# Redesigning a minibinder for a pentapeptide repeat protein

The target is a pentapeptide repeat-containing protein from Nostocaceae.

Target sequence: MSQHLSSKELGELFFEIDSQPSLKLSELAKTAGLSLAEDYIGADLSDEDLSEDNLSNANFTGANLSNAKLHKTNLSGAILNNADLRNANLSDSNLSDTDLSNANLSGANLFHANLNNSNLKNANLRLR

Starting binder: SILEEAMEEAEEVIEEEASEEDKEKFREFAESLYEVDGDALEGRKSLLAKNIVRLLEIYGLDEEVTASVLNIFLKKYFIRR

This is the structural model for those sequences.
């Protein structure tokens, strides 16, 4: 007997899944055969919760990360050249050795972020 | 819609690559998903994309098939190519 969920049961399952800890983008990419180093250039990750993920050495060149939750996220070595990080929460994140050149960080929360050796040439760091 | 495009691509991959058993299971999932009230899905399509593996596992599809479907959904919702 195959498993068949009614549309009501499937809708209820969405609510249950929504209450569970979400899978990390790093894990989803690995499962899907996608490379954080190659496949996320220009990606639209606005408003996504990427907190506490390991995104080290990811290539987010030109990605939209506006309003993303990146609290305690490991972005060490990431390429964020020209990325849109407006109003992103980067508190307690590891941004060491990143390329943030030309990134838009206006309104971003960088409290306790590690920016050691990051490249911020031409980045927009306005608070508002 | 992005969901319709993702499901159409997933159906093509399933038809070409999946076992007959997994084709049947995916068809059952798809029929149930299309009957879900649009209001219940409003604002949740990104959540569907992130959790598609969990949903397909409930229908009993194998890991290789679910990974292929996840690839399609991540591309449609986040990568856009």
């Amino acid at each position: 007997m195959s498993q068949h969920l009614s549309s009501k049961e499937l809708g209820e399952l969405f609510f249950e899944i929504d209450s569970q800890p979400s899978l990390k983008l790093s894990e989803l990419a690995k499962t899907a055969g996608l490379s954080l180093a190659e496949d996320y250039i220009g990606a639209d990750l606005s408003d996504e919760d990427l907190s506490e993920d390991n995104l080290s050495n990811a290539n987010f060149t030109g990605a939209n990360l506006s309003n993303a939750k990146l609290h305690k996220t490991n972005l060490s070595g990431a390429i964020l050249n020209n990325a849109d990080l407006r109003n992103a929460n980067l508190s307690d994140s590891n941004l060491s050795d990143t390329d943030l050149s030309n990134a838009n960080l206006s309104g971003a929360n960088l409290f306790h972020a590690n920016l050691n050796n990051s490249n911020l040439k031409n980045a927009n760091l306005r608070l508002r | 819609s992005i969901l319709e495009e993702a499901m159409e691509e997933a159906e093509e991959v399933i038809e070409e690559e999946a076992s007959e058993e997994d084709k049947e299971k995916f068809r059952e999932f798809a029929e149930s998903l299309y009957e879900v009230d649009g209001d219940a899905l409003e604002g949740r399509k990104s959540l569907l994309a992130k959790n598609i593996v969990r949903l397909l596992e409930i229908y009993g599809l194998d890991e290789e098939v679910t990974a292929s479907v996840l690839n399609i959904f991540l591309k449609k919702y986040f990568i856009r190519r």

All structures here are predictions, and each substitution's effect on binding is computed rather than measured.

## 1. What do L33I and L74F do?

The binder's L33 rests against the target's L10 and F14, and its L74 against L28 and L34. Substituting both is computed to be highly unfavorable. The binder no longer has a reliable modelled placement, so contacts cannot explain why.

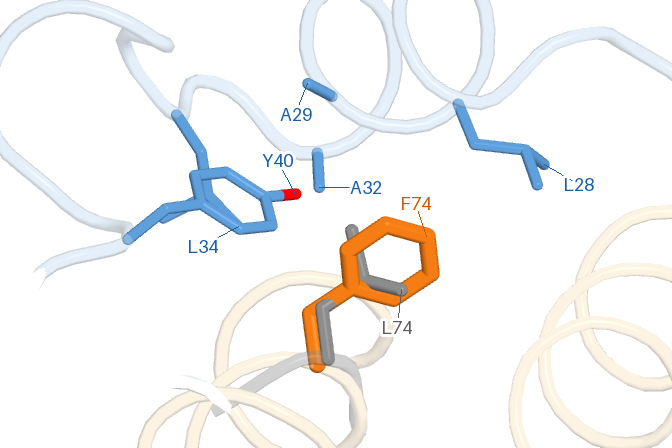
L74F near the target's L28, L34 and Y40, with the old side chain gray, the new one orange and target residues blue. Dashes in these pictures mark polar contacts in a single prediction; the discussion ignores those that don't recur across predictions.

## 2. How do E31R and A49I fare?

Neither E31 nor A49 makes lasting contact with the target. Predicted affinity increases sharply, and this becomes the working design. R31 hydrogen-bonds to the target's H4 and L5 backbone, while I49 meets its L28. Both plausibly help by reaching previously unused surface.

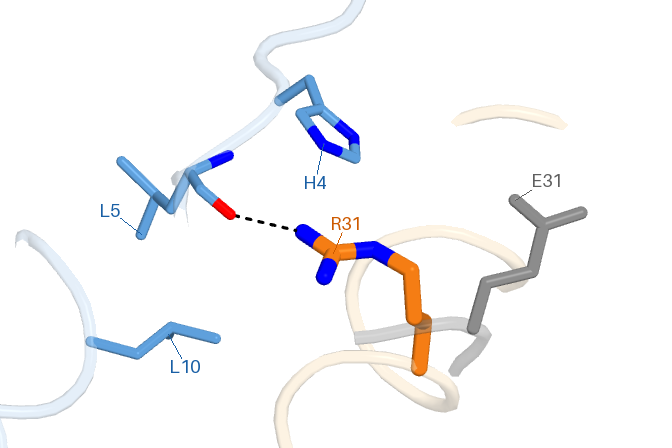
E31R beside the target's H4, L5 and L10.

## 3. What about E24M and E28D?

The binder's E24 grazes the target's S2, and its E28 hydrogen-bonds to H4. The modelled interface deteriorates. M24 remains peripheral, while the shorter D28 bonds to the target's S2 and Q3 backbone instead of H4, possibly a poor exchange.

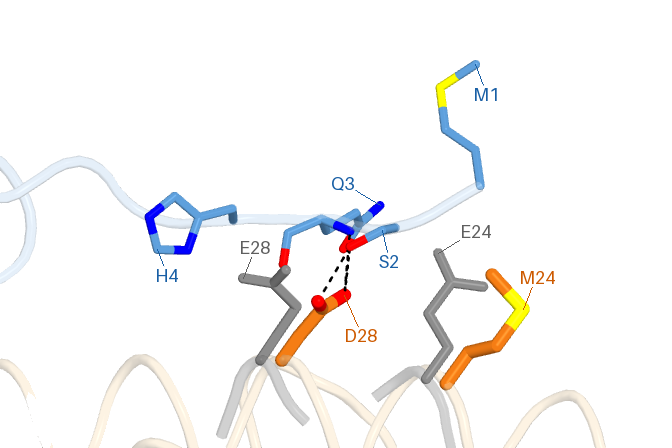
E28D and E24M along the target's M1 through H4.

## 4. What follows from I49D and K50I?

I49 touches the target's L28, while K50 lies against I17 and L23 and bonds to the backbones of I17 and Q20. The result is a large predicted loss. D49 bonds to the target's S22 but leaves L28, and I50 has no side-chain donor to replace lysine's hydrogen bonds. Either could be costly.

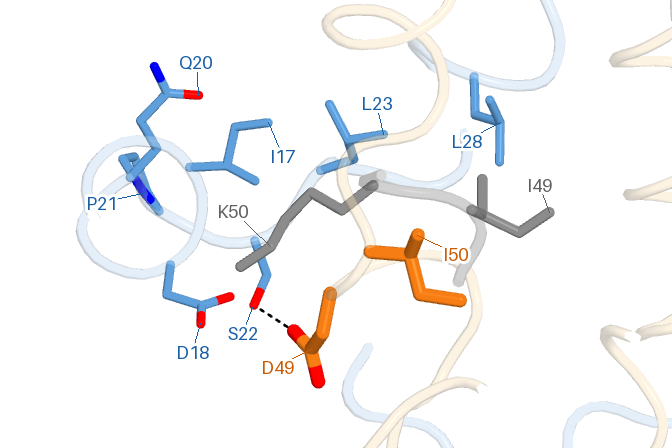
K50I and I49D near the target's I17, Q20, S22 and L28.

## 5. Where do L55A and F78M lead?

The binder's L55 contacts the target's F14. Its F78 sits against L45 and E48 and shares a backbone hydrogen bond with D44. The pair is predicted to be strongly deleterious. M78 keeps those contacts, but A55 only brushes the target and the binder shifts, suggesting that lost bulk at 55 matters.

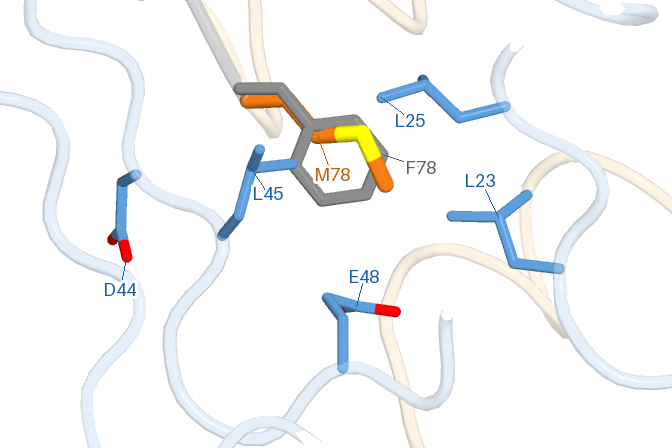
F78M beside the target's D44, L45 and E48.

## 6. What happens with Y59S and Y77F?

Y59 leans on the target's Q3 and L5, whereas Y77 only skims D44. Predicted affinity decreases steeply. F77 stays marginal and S59 loses steady contact, so the likelier cause is that serine cannot reach the target's N-terminal segment.

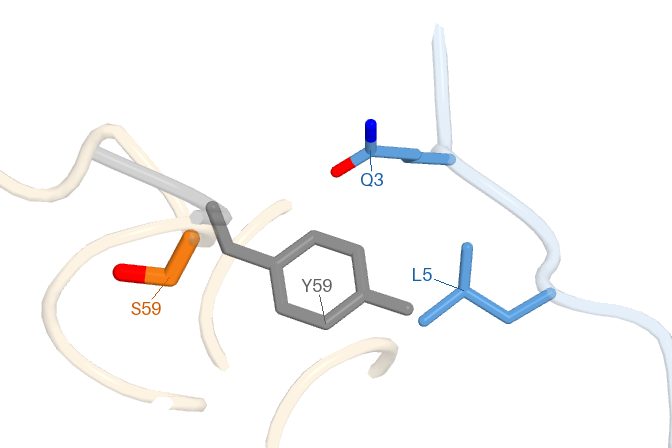
Y59S near the target's Q3 and L5.

## 7. How do S1D and R54Y play out?

The binder's S1 has no regular partner, and its R54 lies along the target's I17. The change is computed to be unfavorable. D1 remains unengaged, while Y54 hydrogen-bonds to the target's E16 and Q20. The binder also shifts and loses bonds elsewhere, perhaps outweighing the new ones.

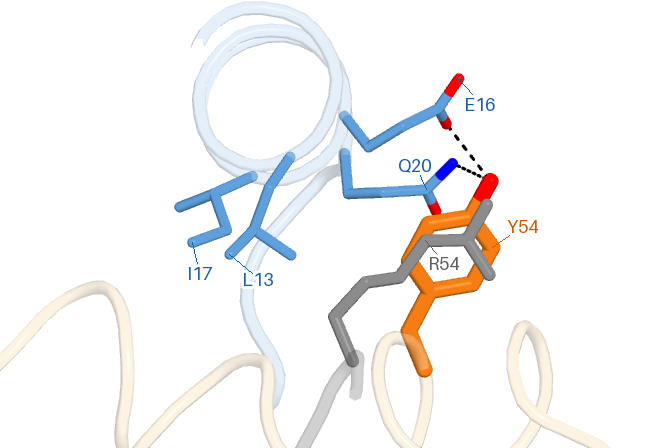
R54Y among the target's E16, I17 and Q20.

## 8. What comes of V36A and L70T?

V36 touches the target's F14, and L70 covers its T31 and A32. The modelled interface deteriorates markedly. A36 sits by the target's S7 and L10 instead, and T70 retains only A32. Both smaller side chains probably bury less nonpolar surface.

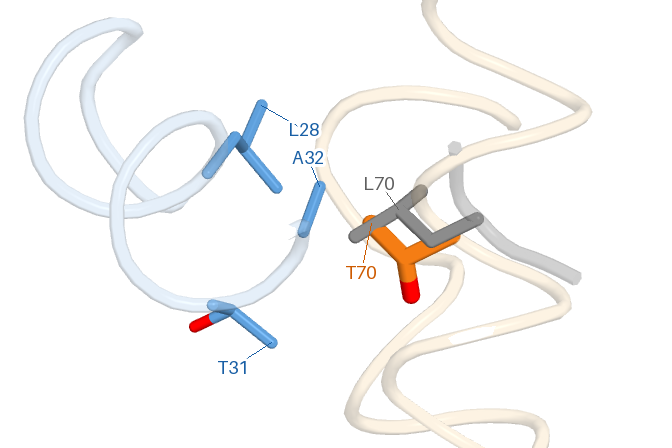
L70T near the target's L28, T31 and A32.

## 9. What do L47A and L74F bring?

The binder's L47 meets the target's D18, and its L74 meets L28 and L34. Together the substitutions give a large predicted loss. A47 nearly loses D18, while F74 adds the target's L25, A29 and Y40. Both designs with F74 fare badly, so the ring may crowd this site, though it is never tested alone.

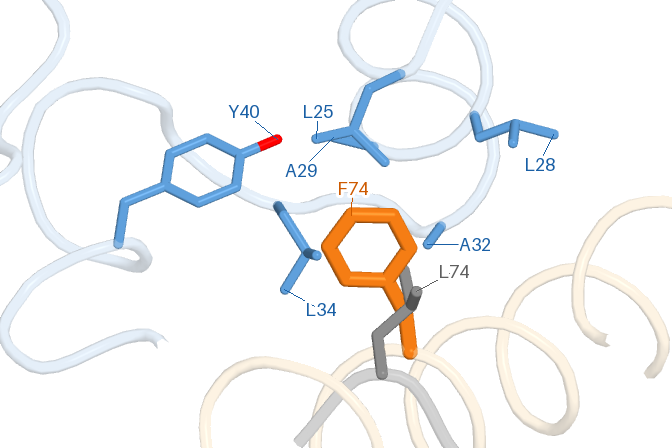
L74F among the target's L25, L28, A29, L34 and Y40.

## 10. What is the effect of S46G and N51I?

S46 just reaches the target's E48, and N51 lies against its F14 and I17. The pair is predicted to be beneficial and joins the working design. The G46 backbone hydrogen-bonds to E48. I51 keeps asparagine's partners, and its hydrocarbon side chain likely suits these greasy residues better than an amide.

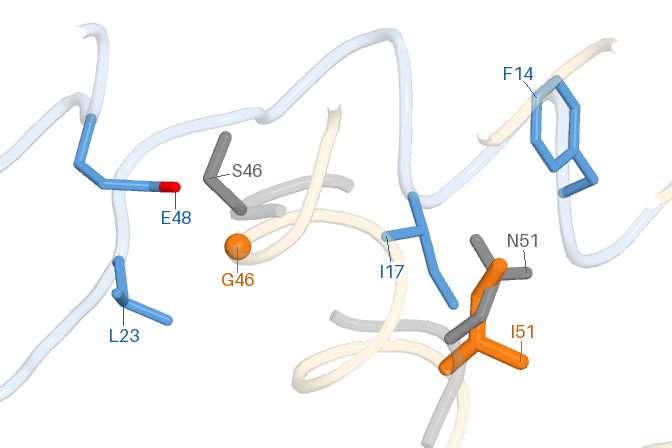
N51I and S46G with the target's F14, I17 and E48.

## 11. How does the binder take I49T and L70H?

I49 now spans the target's L23 and L28, while L70 rests on T31 and A32. Predicted affinity falls substantially. T49 gives up L23, and H70 keeps leucine's partners. Added polarity at two largely nonpolar contacts is a plausible explanation.

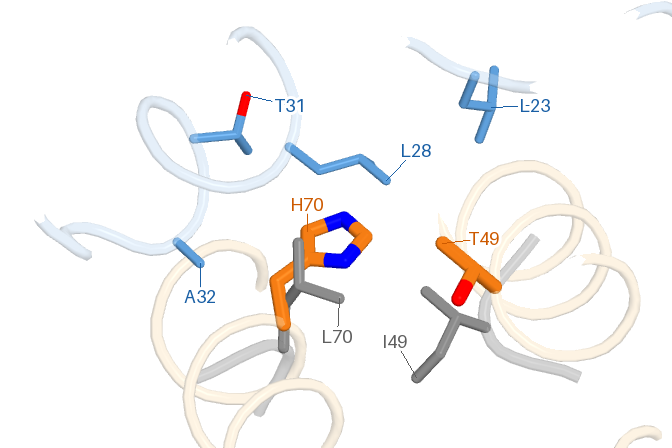
L70H and I49T near the target's L23, L28, T31 and A32.

## 12. What about Y59H with L70T?

Y59 touches the target's L5 and bonds to its backbone, and L70 contacts T31 and A32. This design is computed to be unfavorable. T70 holds both neighbors, but H59 moves to the target's H4. As with serine, losing tyrosine's reach may contribute.

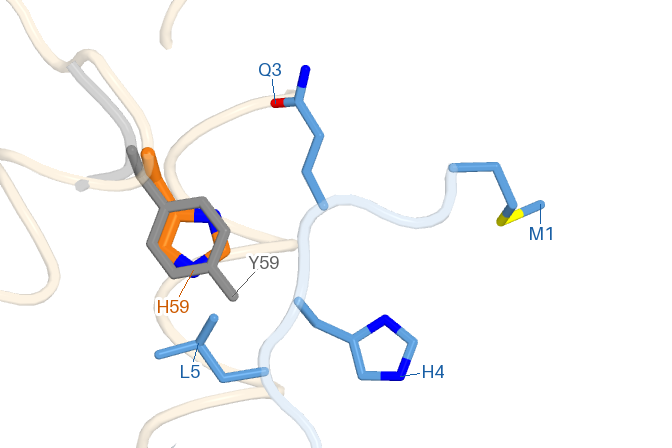
Y59H beside the target's Q3, H4 and L5.

## 13. What changes with G46A and I51F?

The G46 backbone bonds to the target's E48, and I51 sits against its F14 and I17. The modelled interface deteriorates. A46 lacks that bond, as serine did before glycine replaced it, and F51 trades the target's F14 for L13. The extra bulk may fit poorly at either site.

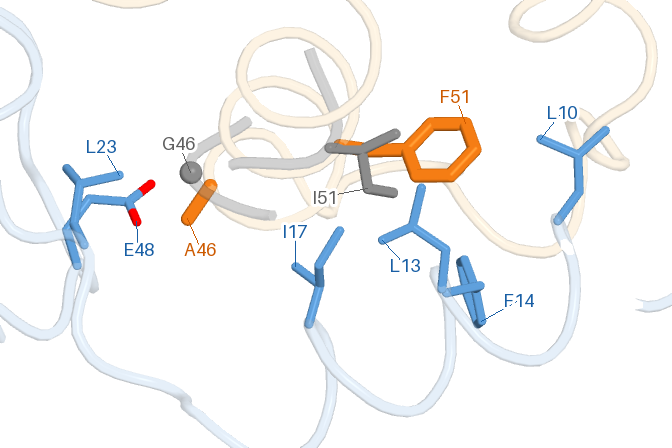
I51F and G46A near the target's L13, F14, I17 and E48.

## 14. How do G46L and L74Y turn out?

G46 supplies the backbone bond to the target's E48, while L74 contacts its L28 and L34. The predicted loss is large. L46 touches E48 without bonding to it. Y74 adds the target's Y40 and a bond to the D39 backbone, evidently too little to offset the lost bond or possible crowding.

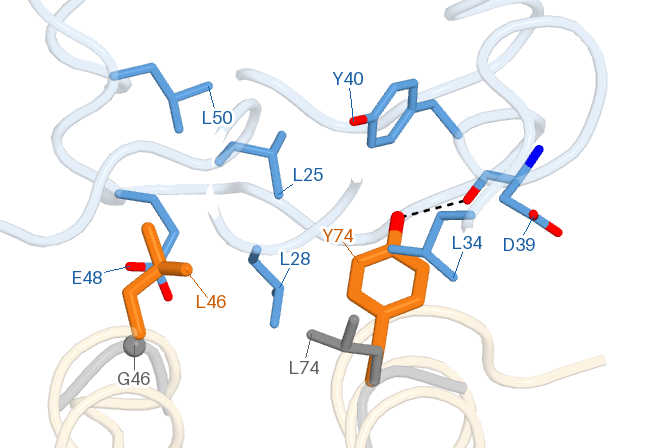
L74Y and G46L with the target's L28, L34, D39, Y40 and E48.

## 15. Where do E35I and I49W take the design?

The binder's E35 lies against the target's L10, and its I49 against L23 and L28. The combination is predicted to be highly deleterious. I35 keeps L10, but W49 retains only L28, and the bond from G46 to the target's E48 disappears. Tryptophan may be too big to seat its helix properly.

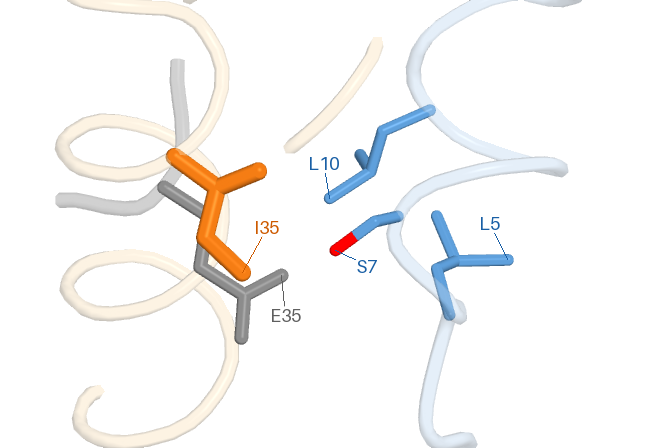
E35I near the target's L5, S7 and L10.

## 16. What results from I52V and F78Y?

I52 has no consistent target contact. F78 touches the target's L23, L45 and E48 and bonds backbone to backbone with D44. The modelled interface improves, and both substitutions enter the working design. V52 stays out of contact, while Y78 swaps L23 for L25 and gains a hydrogen bond to E48. Its hydroxyl is the likelier contributor, although it is not tested separately.

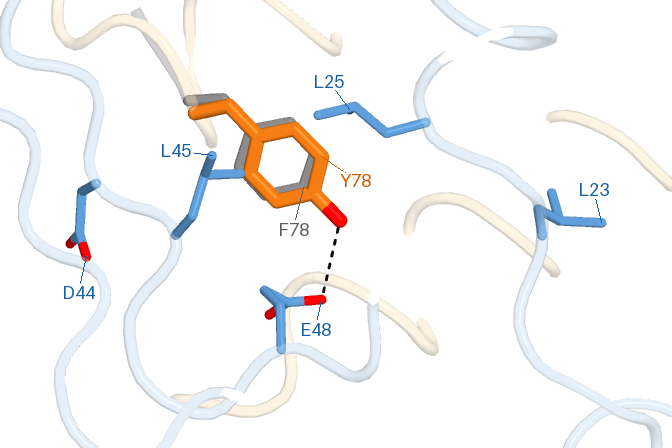
F78Y among the target's L25, D44, L45 and E48.

## 17. What do E35D and L74Y do together?

E35 now hydrogen-bonds to the target's S7 and touches L10, while L74 still meets L28 and L34. Predicted affinity decreases greatly. The shorter D35 loses S7 and scarcely reaches L10. Y74 again bonds to the target's D39 backbone, but another loss adds to the suspicion that rings fit badly here.

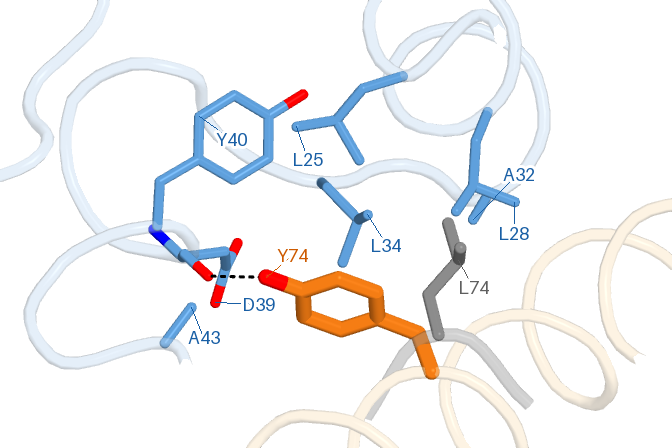
L74Y beside the target's L28, L34 and D39.

## 18. How do K50Y and I58F fare?

K50 bonds to the target's I17 and Q20 backbones, and I58 touches its L13. The design is computed to be very unfavorable. Y50 lies against the target's I17 and L23 without those bonds, and F58 moves from L13 to L5. As with isoleucine at 50, nonpolar contact seems no replacement for lysine's amino group.

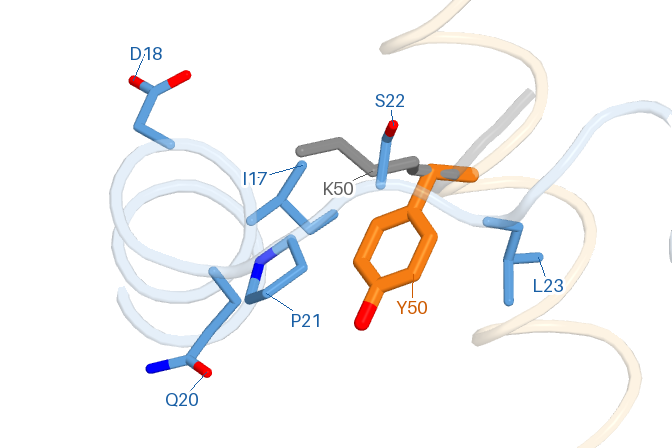
K50Y near the target's I17, Q20 and L23.

## 19. What happens with K45L and R54Y?

K45 forms salt bridges with the target's D44 and E48 and bonds to the S46 backbone, while R54 rests along I17. The outcome is a predicted loss. Y54 keeps I17 and adds Q20, but L45 makes none of lysine's polar interactions. Removing a positive charge from this acidic patch probably hurts.

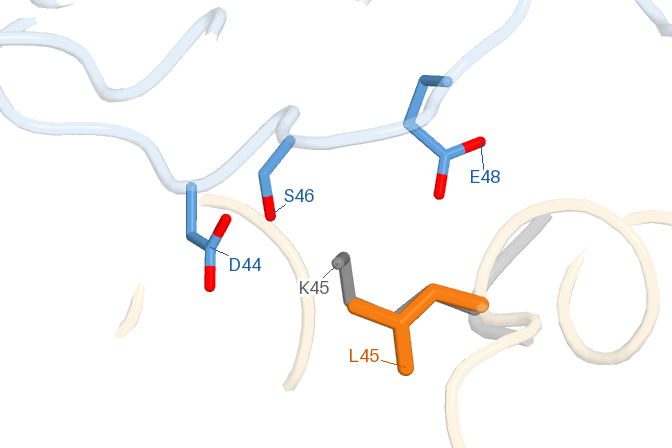
K45L beside the target's D44, S46 and E48.

## What this target wants from a binder

The best design overall is design 16, which carries E31R, S46G, A49I, N51I, I52V and F78Y and shows a large predicted gain over the start.

Final binder: SILEEAMEEAEEVIEEEASEEDKEKFREFARSLYEVDGDALEGRKGLLIKIVVRLLEIYGLDEEVTASVLNIFLKKYYIRR

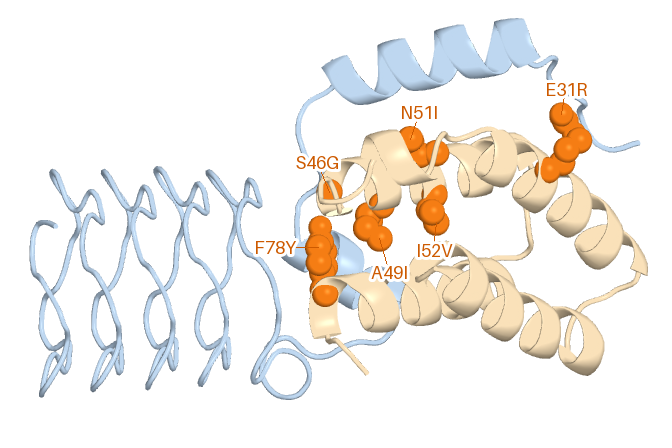
The final complex, with the target pale blue, the binder pale orange and side chains that differ from the start as orange spheres.

Substitutions always came in pairs, so individual preferences are inferences. The predictions favor medium-sized aliphatic side chains against the target's nonpolar surface: the binder's I51 on F14 and I17, I58 on L13, and I49, L70 and L74 around L28. They also favor keeping the binder's V36, L47 and L55 over alanine.

Around that core, they favor polar side chains with enough reach. The binder's E28, R31, E35 and Y59 engage the target's N-terminal region, and its K50 bonds to the I17 and Q20 backbones. At the target's acidic D44 and E48, the preferred binder residues are a positive lysine at 45, glycine at 46 and tyrosine at 78.

The modelled results argue against aromatic rings at binder positions 49, 50, 54 and 74, added polarity at 49 or 70, shorter acids at 28 or 35, and any bulk at 46. Extra contacts alone do not ensure a predicted gain.